A minibinder for a creatinase N-terminal domain-containing protein

The target is a creatinase N-terminal domain-containing protein from a Clostridiales bacterium, possibly one domain of it: MKTSLGKLLEQIENNDLDINAALVTKPENVAHYSGYNGGNAILFIHSLVRYIIILDESSGLTQGEVQCKHFKVIRLNGSEVIDFLTRLFKKLGVHHIWFEEEQLENYDIIENMFKNVHFIPDNGIISKIPSTLSWTVK

The starting binder has 81 residues: MITSEEIKERILKKIEKLAKKLLKAAKSKNQKKVVEEAVEFLKEVRKKTDPAIYELLSVSMAKELKKYFKEEKEEKEEKEE

A model of the two together, with the target as the first chain:
Amino acid sequence: MKTSLGKLLEQIENNDLDINAALVTKPENVAHYSGYNGGNAILFIHSLVRYIIILDESSGLTQGEVQCKHFKVIRLNGSEVIDFLTRLFKKLGVHHIWFEEEQLENYDIIENMFKNVHFIPDNGIISKIPSTLSWTVK
Amino acid sequence: MITSEEIKERILKKIEKLAKKLLKAAKSKNQKKVVEEAVEFLKEVRKKTDPAIYELLSVSMAKELKKYFKEEKEEKEEKEE
């Protein structure tokens, strides 16, 4: 795969850290991989399935049909997101997931929301995959 | 188009509304302290957290606060019997 998503999937499939999924949470990266910039959303990226999860807000200003290439679209409120991801991690055997959070103290908090899952700092991989490769003079 | 900061502001306002209700129901110094610390935590991490994760944190914290108040209410009812 030559797309940014394809390159990220190769990193997910070919690492020595037993990492088999990524959780994309920065709005600019959600837009980069999915094209969605209409509100509060995250991406779950696994080799078998890819979701864009749009958090349903009571304000409703961005309520509309969304179609995103390469991602199944689901609309959930915050508590439903936690339940959905918990079941998804269990179903797919996700125990190590790349996460974009830069503040290390916040990792303990998110790991308390998702039992038996370790959130691994991505060290900029999600943000920099196309940029890093474009700097290679070959 | 809604900005990340507008999203996080709406989330914080929902938690502050819950906090006001819990502070009215609070009977002890510890109950008030727990609520105030939770709100201050969300204020402190607001600038450091992506909006989707901020919402998940706020939902998780709201659930824990409600559970805490339910457990202390049950303890007081047992003592008054």
């Amino acid at each position: 795969m030559k797309t940014s998503l394809g390159k990220l999937l190769e990193q997910i499939e070919n690492n020595d850290l037993d990492i088999n999924a990524a959780l994309v949470t920065k709005p600019e990266n959600v837009a980069h991989y999915s094209g969605y910039n209409g509100g509060n959303a995250i991406l779950f990226i696994h080799s078998l399935v890819r979701y864009i999860i749009i958090l349903d807000e009571s304000s409703g200003l961005t309520q509309g049909e969304v179609q995103c290439k390469h991602f199944k679209v689901i609309r959930l409120n915050g508590s439903e997101v936690i339940d959905f991801l918990t079941r998804l991690f269990k179903k797919l055997g996700v125990h190590h997931i790349w996460f974009e959070e830069e503040q290390l103290e916040n990792y303990d908090i998110i790991e308390n929301m998702f039992k038996n899952v370790h959130f691994i700092p991505d060290n900029g991989i999600i943000s920099k995959i196309p940029s890093t490769l474009s700097w290679t003079v070959k | 188009m809604i900005t990340s900061e507008e999203i996080k502001e709406r989330i914080l306002k929902k938690i502050e509304k819950l906090a006001k209700k819990l502070l009215k129901a609070a009977k002890s110094k510890n109950q008030k302290k727990v609520v105030e610390e939770a709100v201050e935590f969300l204020k402190e991490v607001r600038k450091k957290t992506d909006p989707a994760i901020y919402e998940l944190l706020s939902v998780s914290m709201a659930k824990e606060l409600k559970k805490y108040f339910k457990e202390e209410k049950e303890e007081k009812e047992e003592k008054e019997e």

The site combines a hydrophobic patch, including target Ile42, Val81, Ile82, Phe99, Ile109 and Met113, with polar loops bearing Thr25, Lys26, Asn40 and Glu100. The binder lays its third helix across the patch. All structures and binding outcomes here are computed, and none is measured. Each candidate carries substitutions in the best binder so far, called the reference.

The first candidate changes arginine 10 to asparagine, lysine 14 to serine and alanine 52 to glutamine. Relative to the reference, it is predicted to bind far worse. Only binder Ala52 had steady contacts, touching target Ile42 and hydrogen bonding through its backbone to Asn40. Glutamine may not fit so close an approach.

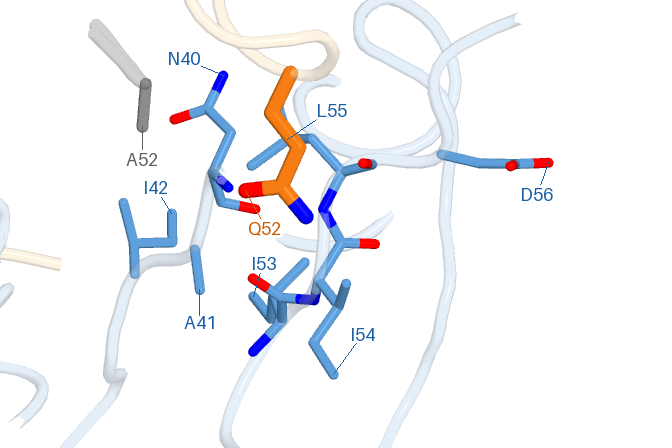
Alanine 52 to glutamine is overlaid on the earlier pose near target Asn40 and Ile42, with the old side chain gray, the new orange and target residues blue. Each close-up shows one of several predicted models, with close polar atoms joined by dashes; a bond that most other predictions lack is treated as absent in the text.

The next changes lysine 48 to glycine, threonine 49 to isoleucine, glutamate 55 to aspartate and leucine 56 to methionine. Predicted binding deteriorates sharply, and no reliable pose emerges. Binder Leu56 lay against target Gly78, Val81, Ile82 and Met113, a surface that unbranched methionine may fill less well.

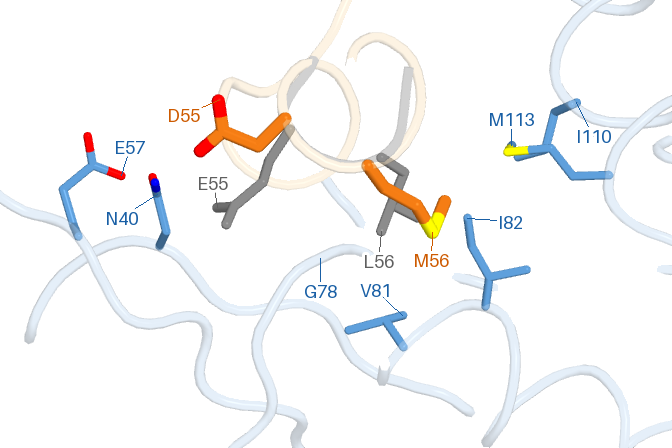
Leucine 56 to methionine and glutamate 55 to aspartate appear with target Asn40, Val81 and Met113.

After arginine 10 to tyrosine, lysine 14 to methionine and leucine 56 to phenylalanine, modelled binding falls steeply. Of these, only binder Leu56 steadily touched the target, suggesting that its space does not suit an aromatic ring.

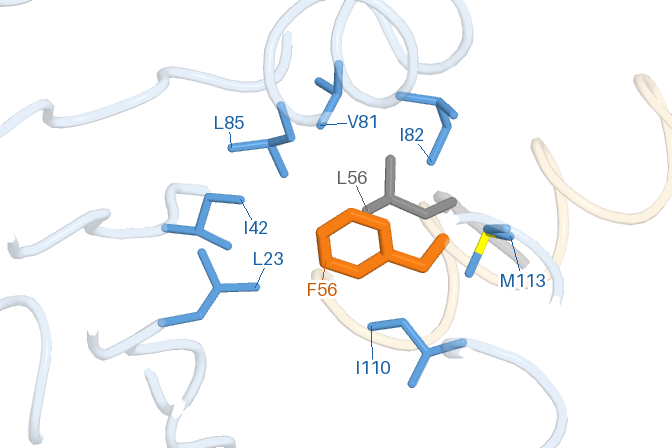
Leucine 56 to phenylalanine appears with target Val81, Ile82 and Met113.

For valine 59 to alanine, serine 60 to valine, and lysines 63 and 70 to glutamate, the prediction is much poorer binding. Binder Val59 rested on target Gly78 and Ser79. Trimming it or reversing two charges could be responsible, but without a dependable pose the cause stays open.

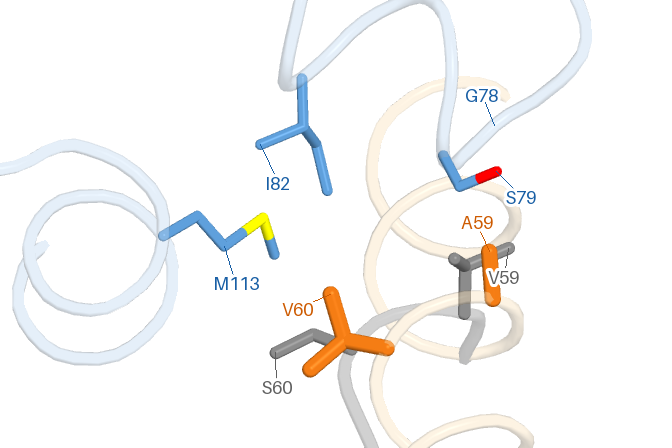
Valine 59 to alanine and serine 60 to valine appear with target Gly78, Ser79 and Met113.

A candidate with lysine 14 to alanine, isoleucine 53 to valine, leucine 56 to glutamate and serine 60 to threonine is expected to bind far worse than the reference. Binder Glu56 would bring a charge into leucine's hydrophobic surroundings, where shedding water is likely to be costly.

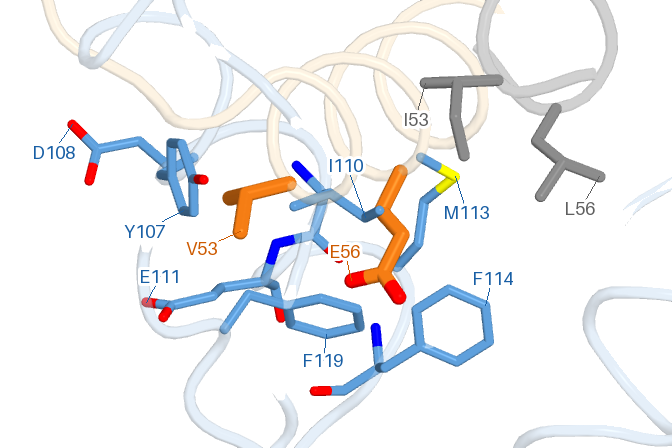
Leucine 56 to glutamate and isoleucine 53 to valine are overlaid on the earlier pose, with target Ile110, Met113 and Phe114.

With phenylalanine 41 to tyrosine and aspartate 50 to serine, predicted binding improves. Binder Asp50 formed a salt bridge with target Lys26 but lay near the like charge of Glu100. Neutral serine instead hydrogen bonds to target Glu101, plausibly relieving repulsion. Binder Tyr41 only grazes target Ile109, where phenylalanine packed, while binder Lys48 gains contact with target Glu105. Both substitutions enter the reference.

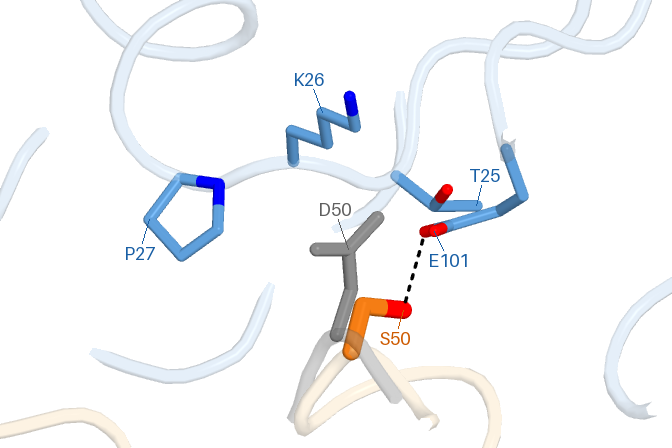
Aspartate 50 to serine appears with target Thr25, Lys26 and Glu101.

Modelled binding after isoleucine 7 to leucine, isoleucine 53 to asparagine, leucine 56 to phenylalanine and leucine 57 to lysine is far weaker. Binder Ile53 and Leu57 both covered target Ile109. Making both polar while enlarging position 56 may spoil the helix's hydrophobic face.

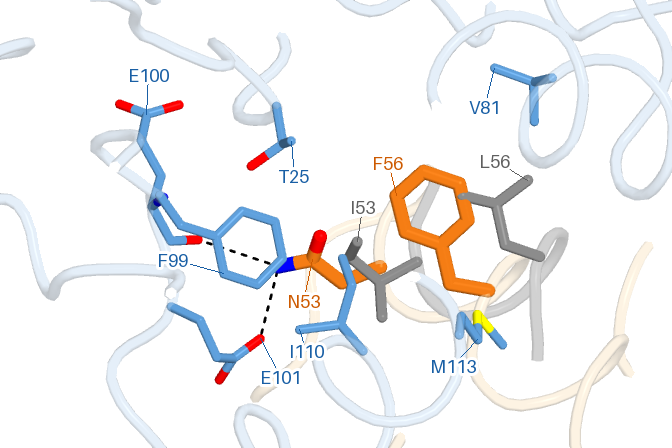
Leucine 56 to phenylalanine and isoleucine 53 to asparagine appear with target Val81, Phe99 and Met113.

For lysine 48 to histidine, threonine 49 to serine, glutamate 55 to leucine and leucine 56 to threonine, the computed result is much poorer binding. No credible pose remains. Possible costs are binder Lys48's salt bridge to target Glu105 and binder Leu56's packing against target Val81 and Met113.

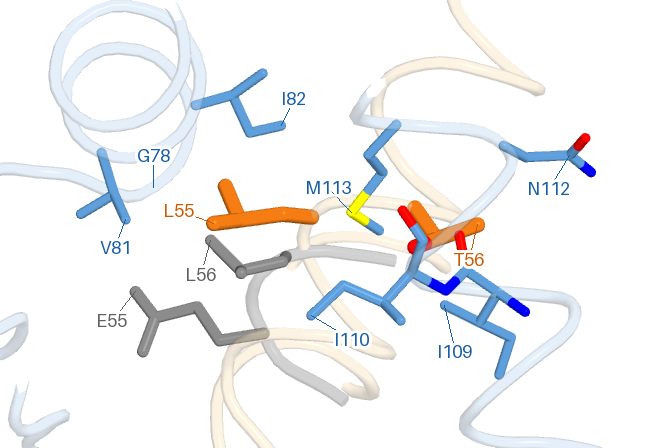
Glutamate 55 to leucine and leucine 56 to threonine are overlaid on the earlier pose, with target Gly78, Val81 and Met113.

The next candidate changes lysine 32 to valine, isoleucine 53 to threonine and glutamate 55 to phenylalanine, and is predicted to bind better. The pose shifts. Binder Phe55 reaches target Leu55, Gly78 and Val81, where glutamate met only the first, so it may bury more nonpolar surface. Binder Thr53 keeps contact with target Phe99 and meets polar Glu101. Binder Val32 makes no steady contact, while Tyr41 gains a hydrogen bond to target Asn106 and binder Lys48 loses its salt bridge. All three substitutions are carried forward.

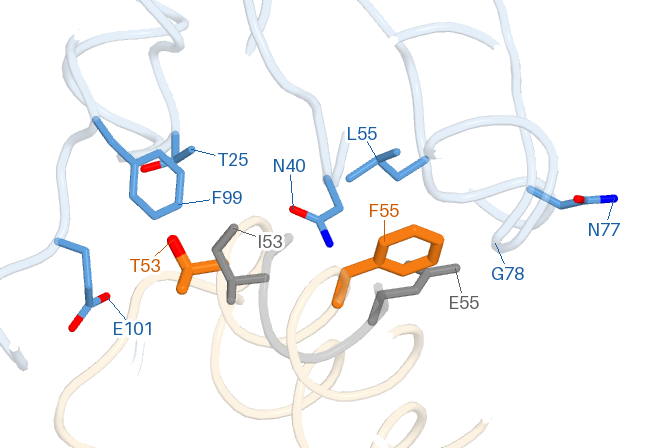
Isoleucine 53 to threonine and glutamate 55 to phenylalanine appear with target Leu55, Gly78, Phe99 and Glu101.

With isoleucine 11 to arginine, serine 50 to asparagine, alanine 52 to leucine and threonine 53 to glutamate, predicted binding deteriorates greatly. Leucine may crowd target Thr25 and Ile42, which alanine touched, and binder Glu53 would face the like charge of target Glu101.

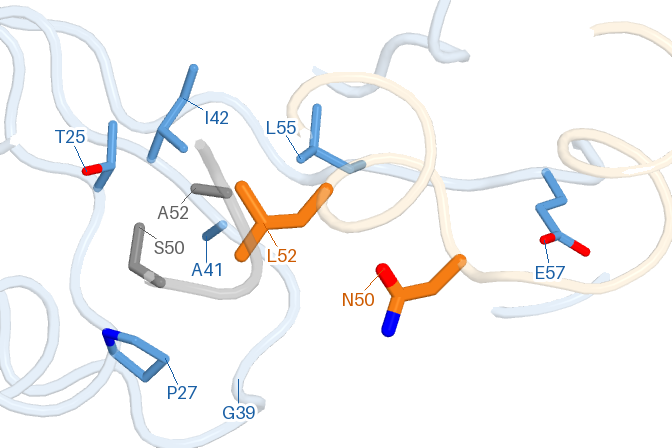
Alanine 52 to leucine and serine 50 to asparagine appear with target Thr25, Pro27 and Ile42.

After arginine 10 to valine, leucine 56 to valine and serine 60 to alanine, modelled binding drops sharply. In the shifted pose, binder Leu56 touched target Ile42 and Phe99, which valine may be too short to reach. Alanine also lacks the hydroxyl that linked binder Ser60 to the backbone of target Ile109.

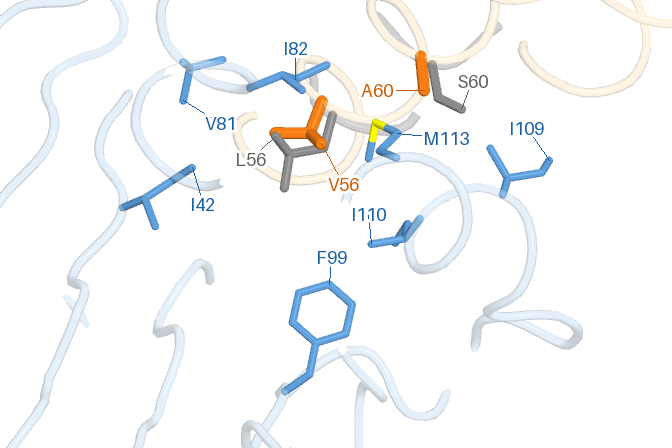
Leucine 56 to valine and serine 60 to alanine appear with target Ile42, Phe99 and Ile109.

For leucine 42 to methionine, serine 50 to asparagine and threonine 53 to isoleucine, much poorer binding is predicted. Isoleucine served at 53 in earlier references, so suspicion falls partly on replacing binder Ser50, which hydrogen bonded to target Thr25. An effect of binder Met42 on the fold cannot be excluded.

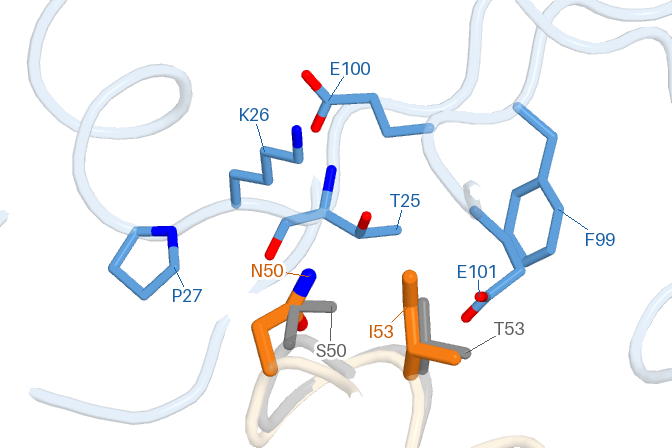
Threonine 53 to isoleucine and serine 50 to asparagine appear with target Thr25, Phe99 and Glu101.

Relative to the reference, a candidate with tyrosine 41 to methionine and lysine 48 to asparagine is expected to bind far worse. Methionine still touches target Ile109 but loses tyrosine's hydrogen bond to Asn106. The shorter asparagine only brushes target Gln103, where lysine packed. Either loss could matter.

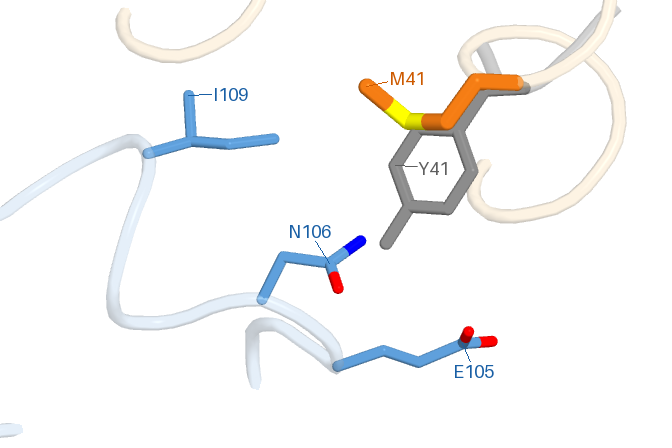
Tyrosine 41 to methionine appears with target Glu105, Asn106 and Ile109.

With arginine 10 to asparagine, threonine 53 to asparagine, leucine 57 to tyrosine and serine 60 to valine, predicted binding holds about steady. Binder Asn53 gains hydrogen bonds to target Thr25, Glu101 and the Glu100 backbone, and binder Tyr57 also bonds to target Glu101. Binder Val60 trades serine's hydrogen bond for packing against target Ile109, while binder Phe55 and Leu56 lose some contact. Gains and losses may cancel, and the reference stays.

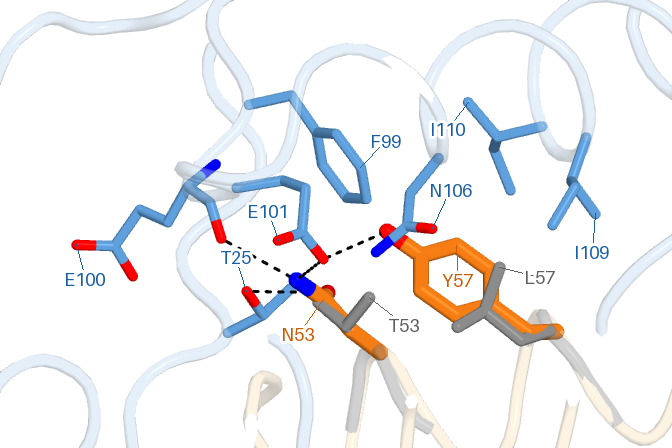
Leucine 57 to tyrosine and threonine 53 to asparagine appear with target Thr25, Phe99 and Glu101.

Modelled binding after isoleucine 7 to methionine, valine 59 to alanine, serine 60 to isoleucine and lysine 63 to arginine improves. Binder Ile60 exchanges serine's hydrogen bond for broader hydrophobic contact, spanning target Ile82, Ile110 and Met113. Where lysine had no steady partner, binder Arg63 forms a salt bridge with target Asp83, hydrogen bonds to Ser79 and lies along Ile82 and Met113. Binder Met7 adds contact with target Gly39, and binder Ala59 keeps valine's partners. Positions 60 and 63 offer plausible explanations, though neither is tested alone. All four substitutions enter the reference.

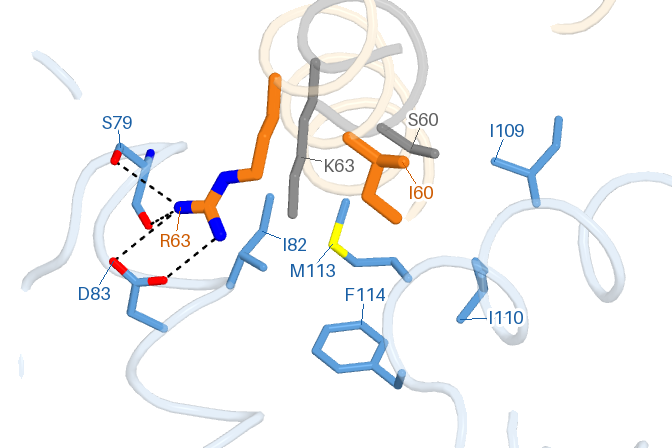
Serine 60 to isoleucine and lysine 63 to arginine appear with target Ser79, Ile82, Asp83 and Met113.

For tyrosine 41 to valine, serine 50 to glutamate, proline 51 to leucine and alanine 59 to tryptophan, the prediction is much poorer binding, with no settled pose. Tryptophan may be too bulky against target Gly78 and Ile82, and the hydroxyls that bonded to target Asn106 and Thr25 are gone.

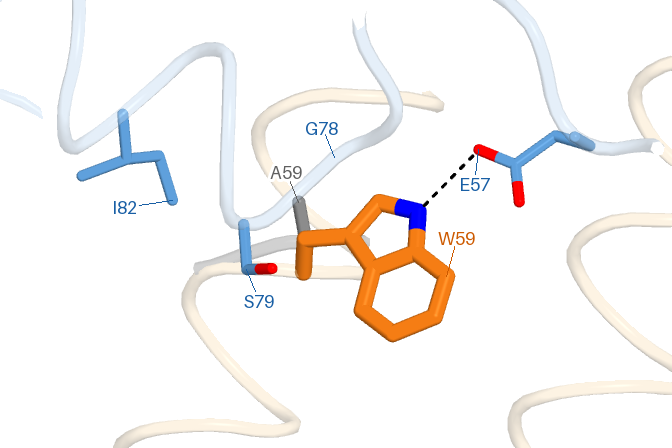
Alanine 59 to tryptophan appears with target Gly78, Ser79 and Ile82.

A candidate with leucine 18 to lysine and glutamate 71 to alanine is predicted to bind far worse. Neither original residue steadily touched the target. Binder Lys18 now meets target Glu105, while binder Met7 loses target Gly39 and Asn40. The first helix may be displaced, though the contacts do not clearly explain so large a loss.

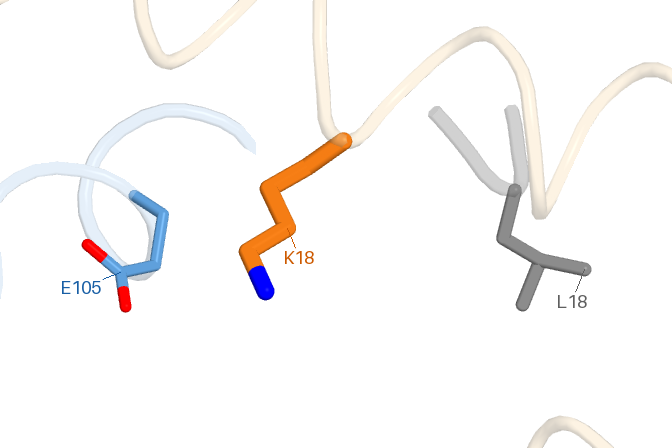
Leucine 18 to lysine appears with target Glu105, the old binder overlaid on the new pose.

With valine 45 to leucine, lysine 48 to leucine, alanine 52 to tyrosine and arginine 63 to lysine, predicted binding deteriorates severely. Tyrosine probably overfills alanine's space by target Thr25 and Ile42, and lysine may not reproduce arginine's bonds to target Ser79 and Asp83.

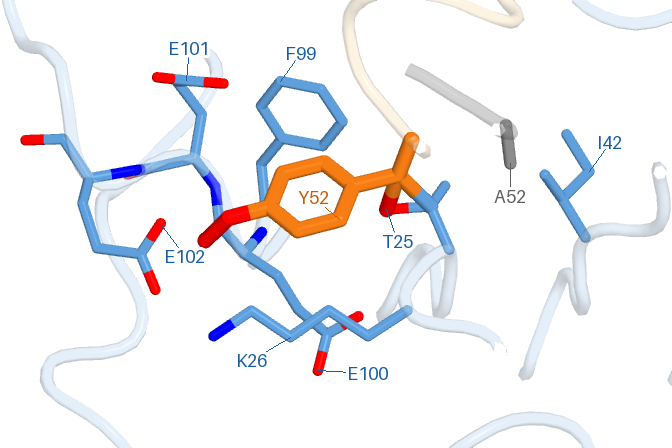
Alanine 52 to tyrosine appears with target Thr25, Ile42 and Phe99.

After serine 50 to alanine, proline 51 to aspartate, phenylalanine 55 to leucine and glutamate 64 to leucine, modelled binding falls steeply. Binder Ala50 loses the hydrogen bond to target Thr25, binder Asp51 loses proline's contact with target Pro27, and the backbone bonds to target Asn40 disappear. The smaller leucine at 55 no longer reaches target Asn77 or Gly78. Contact between binder Leu64 and target Asn112 apparently cannot compensate.

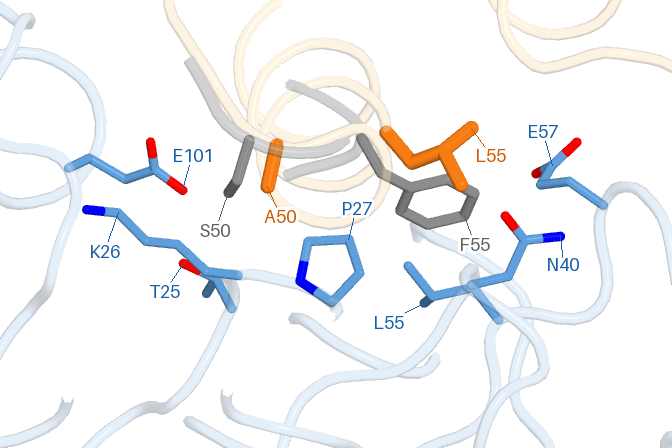
Phenylalanine 55 to leucine and serine 50 to alanine appear with target Thr25, Leu55 and Glu57.

The best design overall, predicted to bind far better than the start, carries Met7, Val32, Tyr41, Ser50, Thr53, Phe55, Ala59, Ile60 and Arg63: MITSEEMKERILKKIEKLAKKLLKAAKSKNQVKVVEEAVEYLKEVRKKTSPATYFLLSAIMARELKKYFKEEKEEKEEKEE

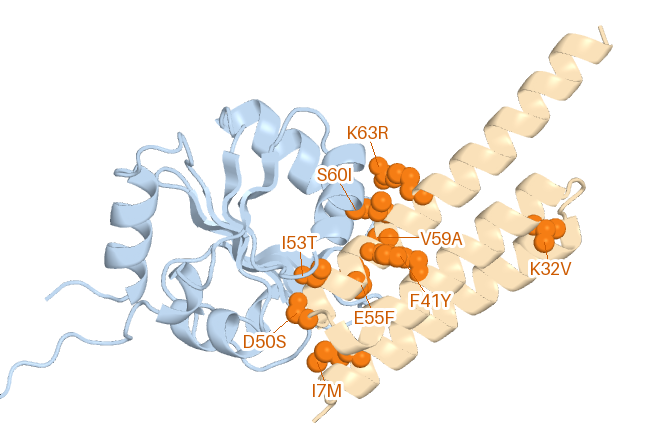
The final complex shows the target in pale blue and the binder in pale orange, with side chains that differ from the start as orange spheres.

For this target, the predictions favor a hydrophobic helix face with polar anchors at both ends, although substitutions made in groups leave each position's role an inference. At one end, small, neutral binder Ser50, Pro51 and Ala52 fit closely against target Thr25, Pro27 and Asn40, with threonine or perhaps asparagine at binder position 53. The middle favors an aromatic ring at 55, leucine at 56, a small residue at 59, and hydrophobic side chains at 57 and 60 to cover target Ile109, Ile110 and Met113. At the far end, binder Arg63 pairs with target Asp83, while binder Tyr41 and Met7 secure the flanks at target Asn106 and Asn40. The predictions disfavor candidates that enlarge binder Ala52, replace Leu56 or Pro51, lose the hydroxyl of Ser50 or Tyr41, or put a charge in place of Leu18.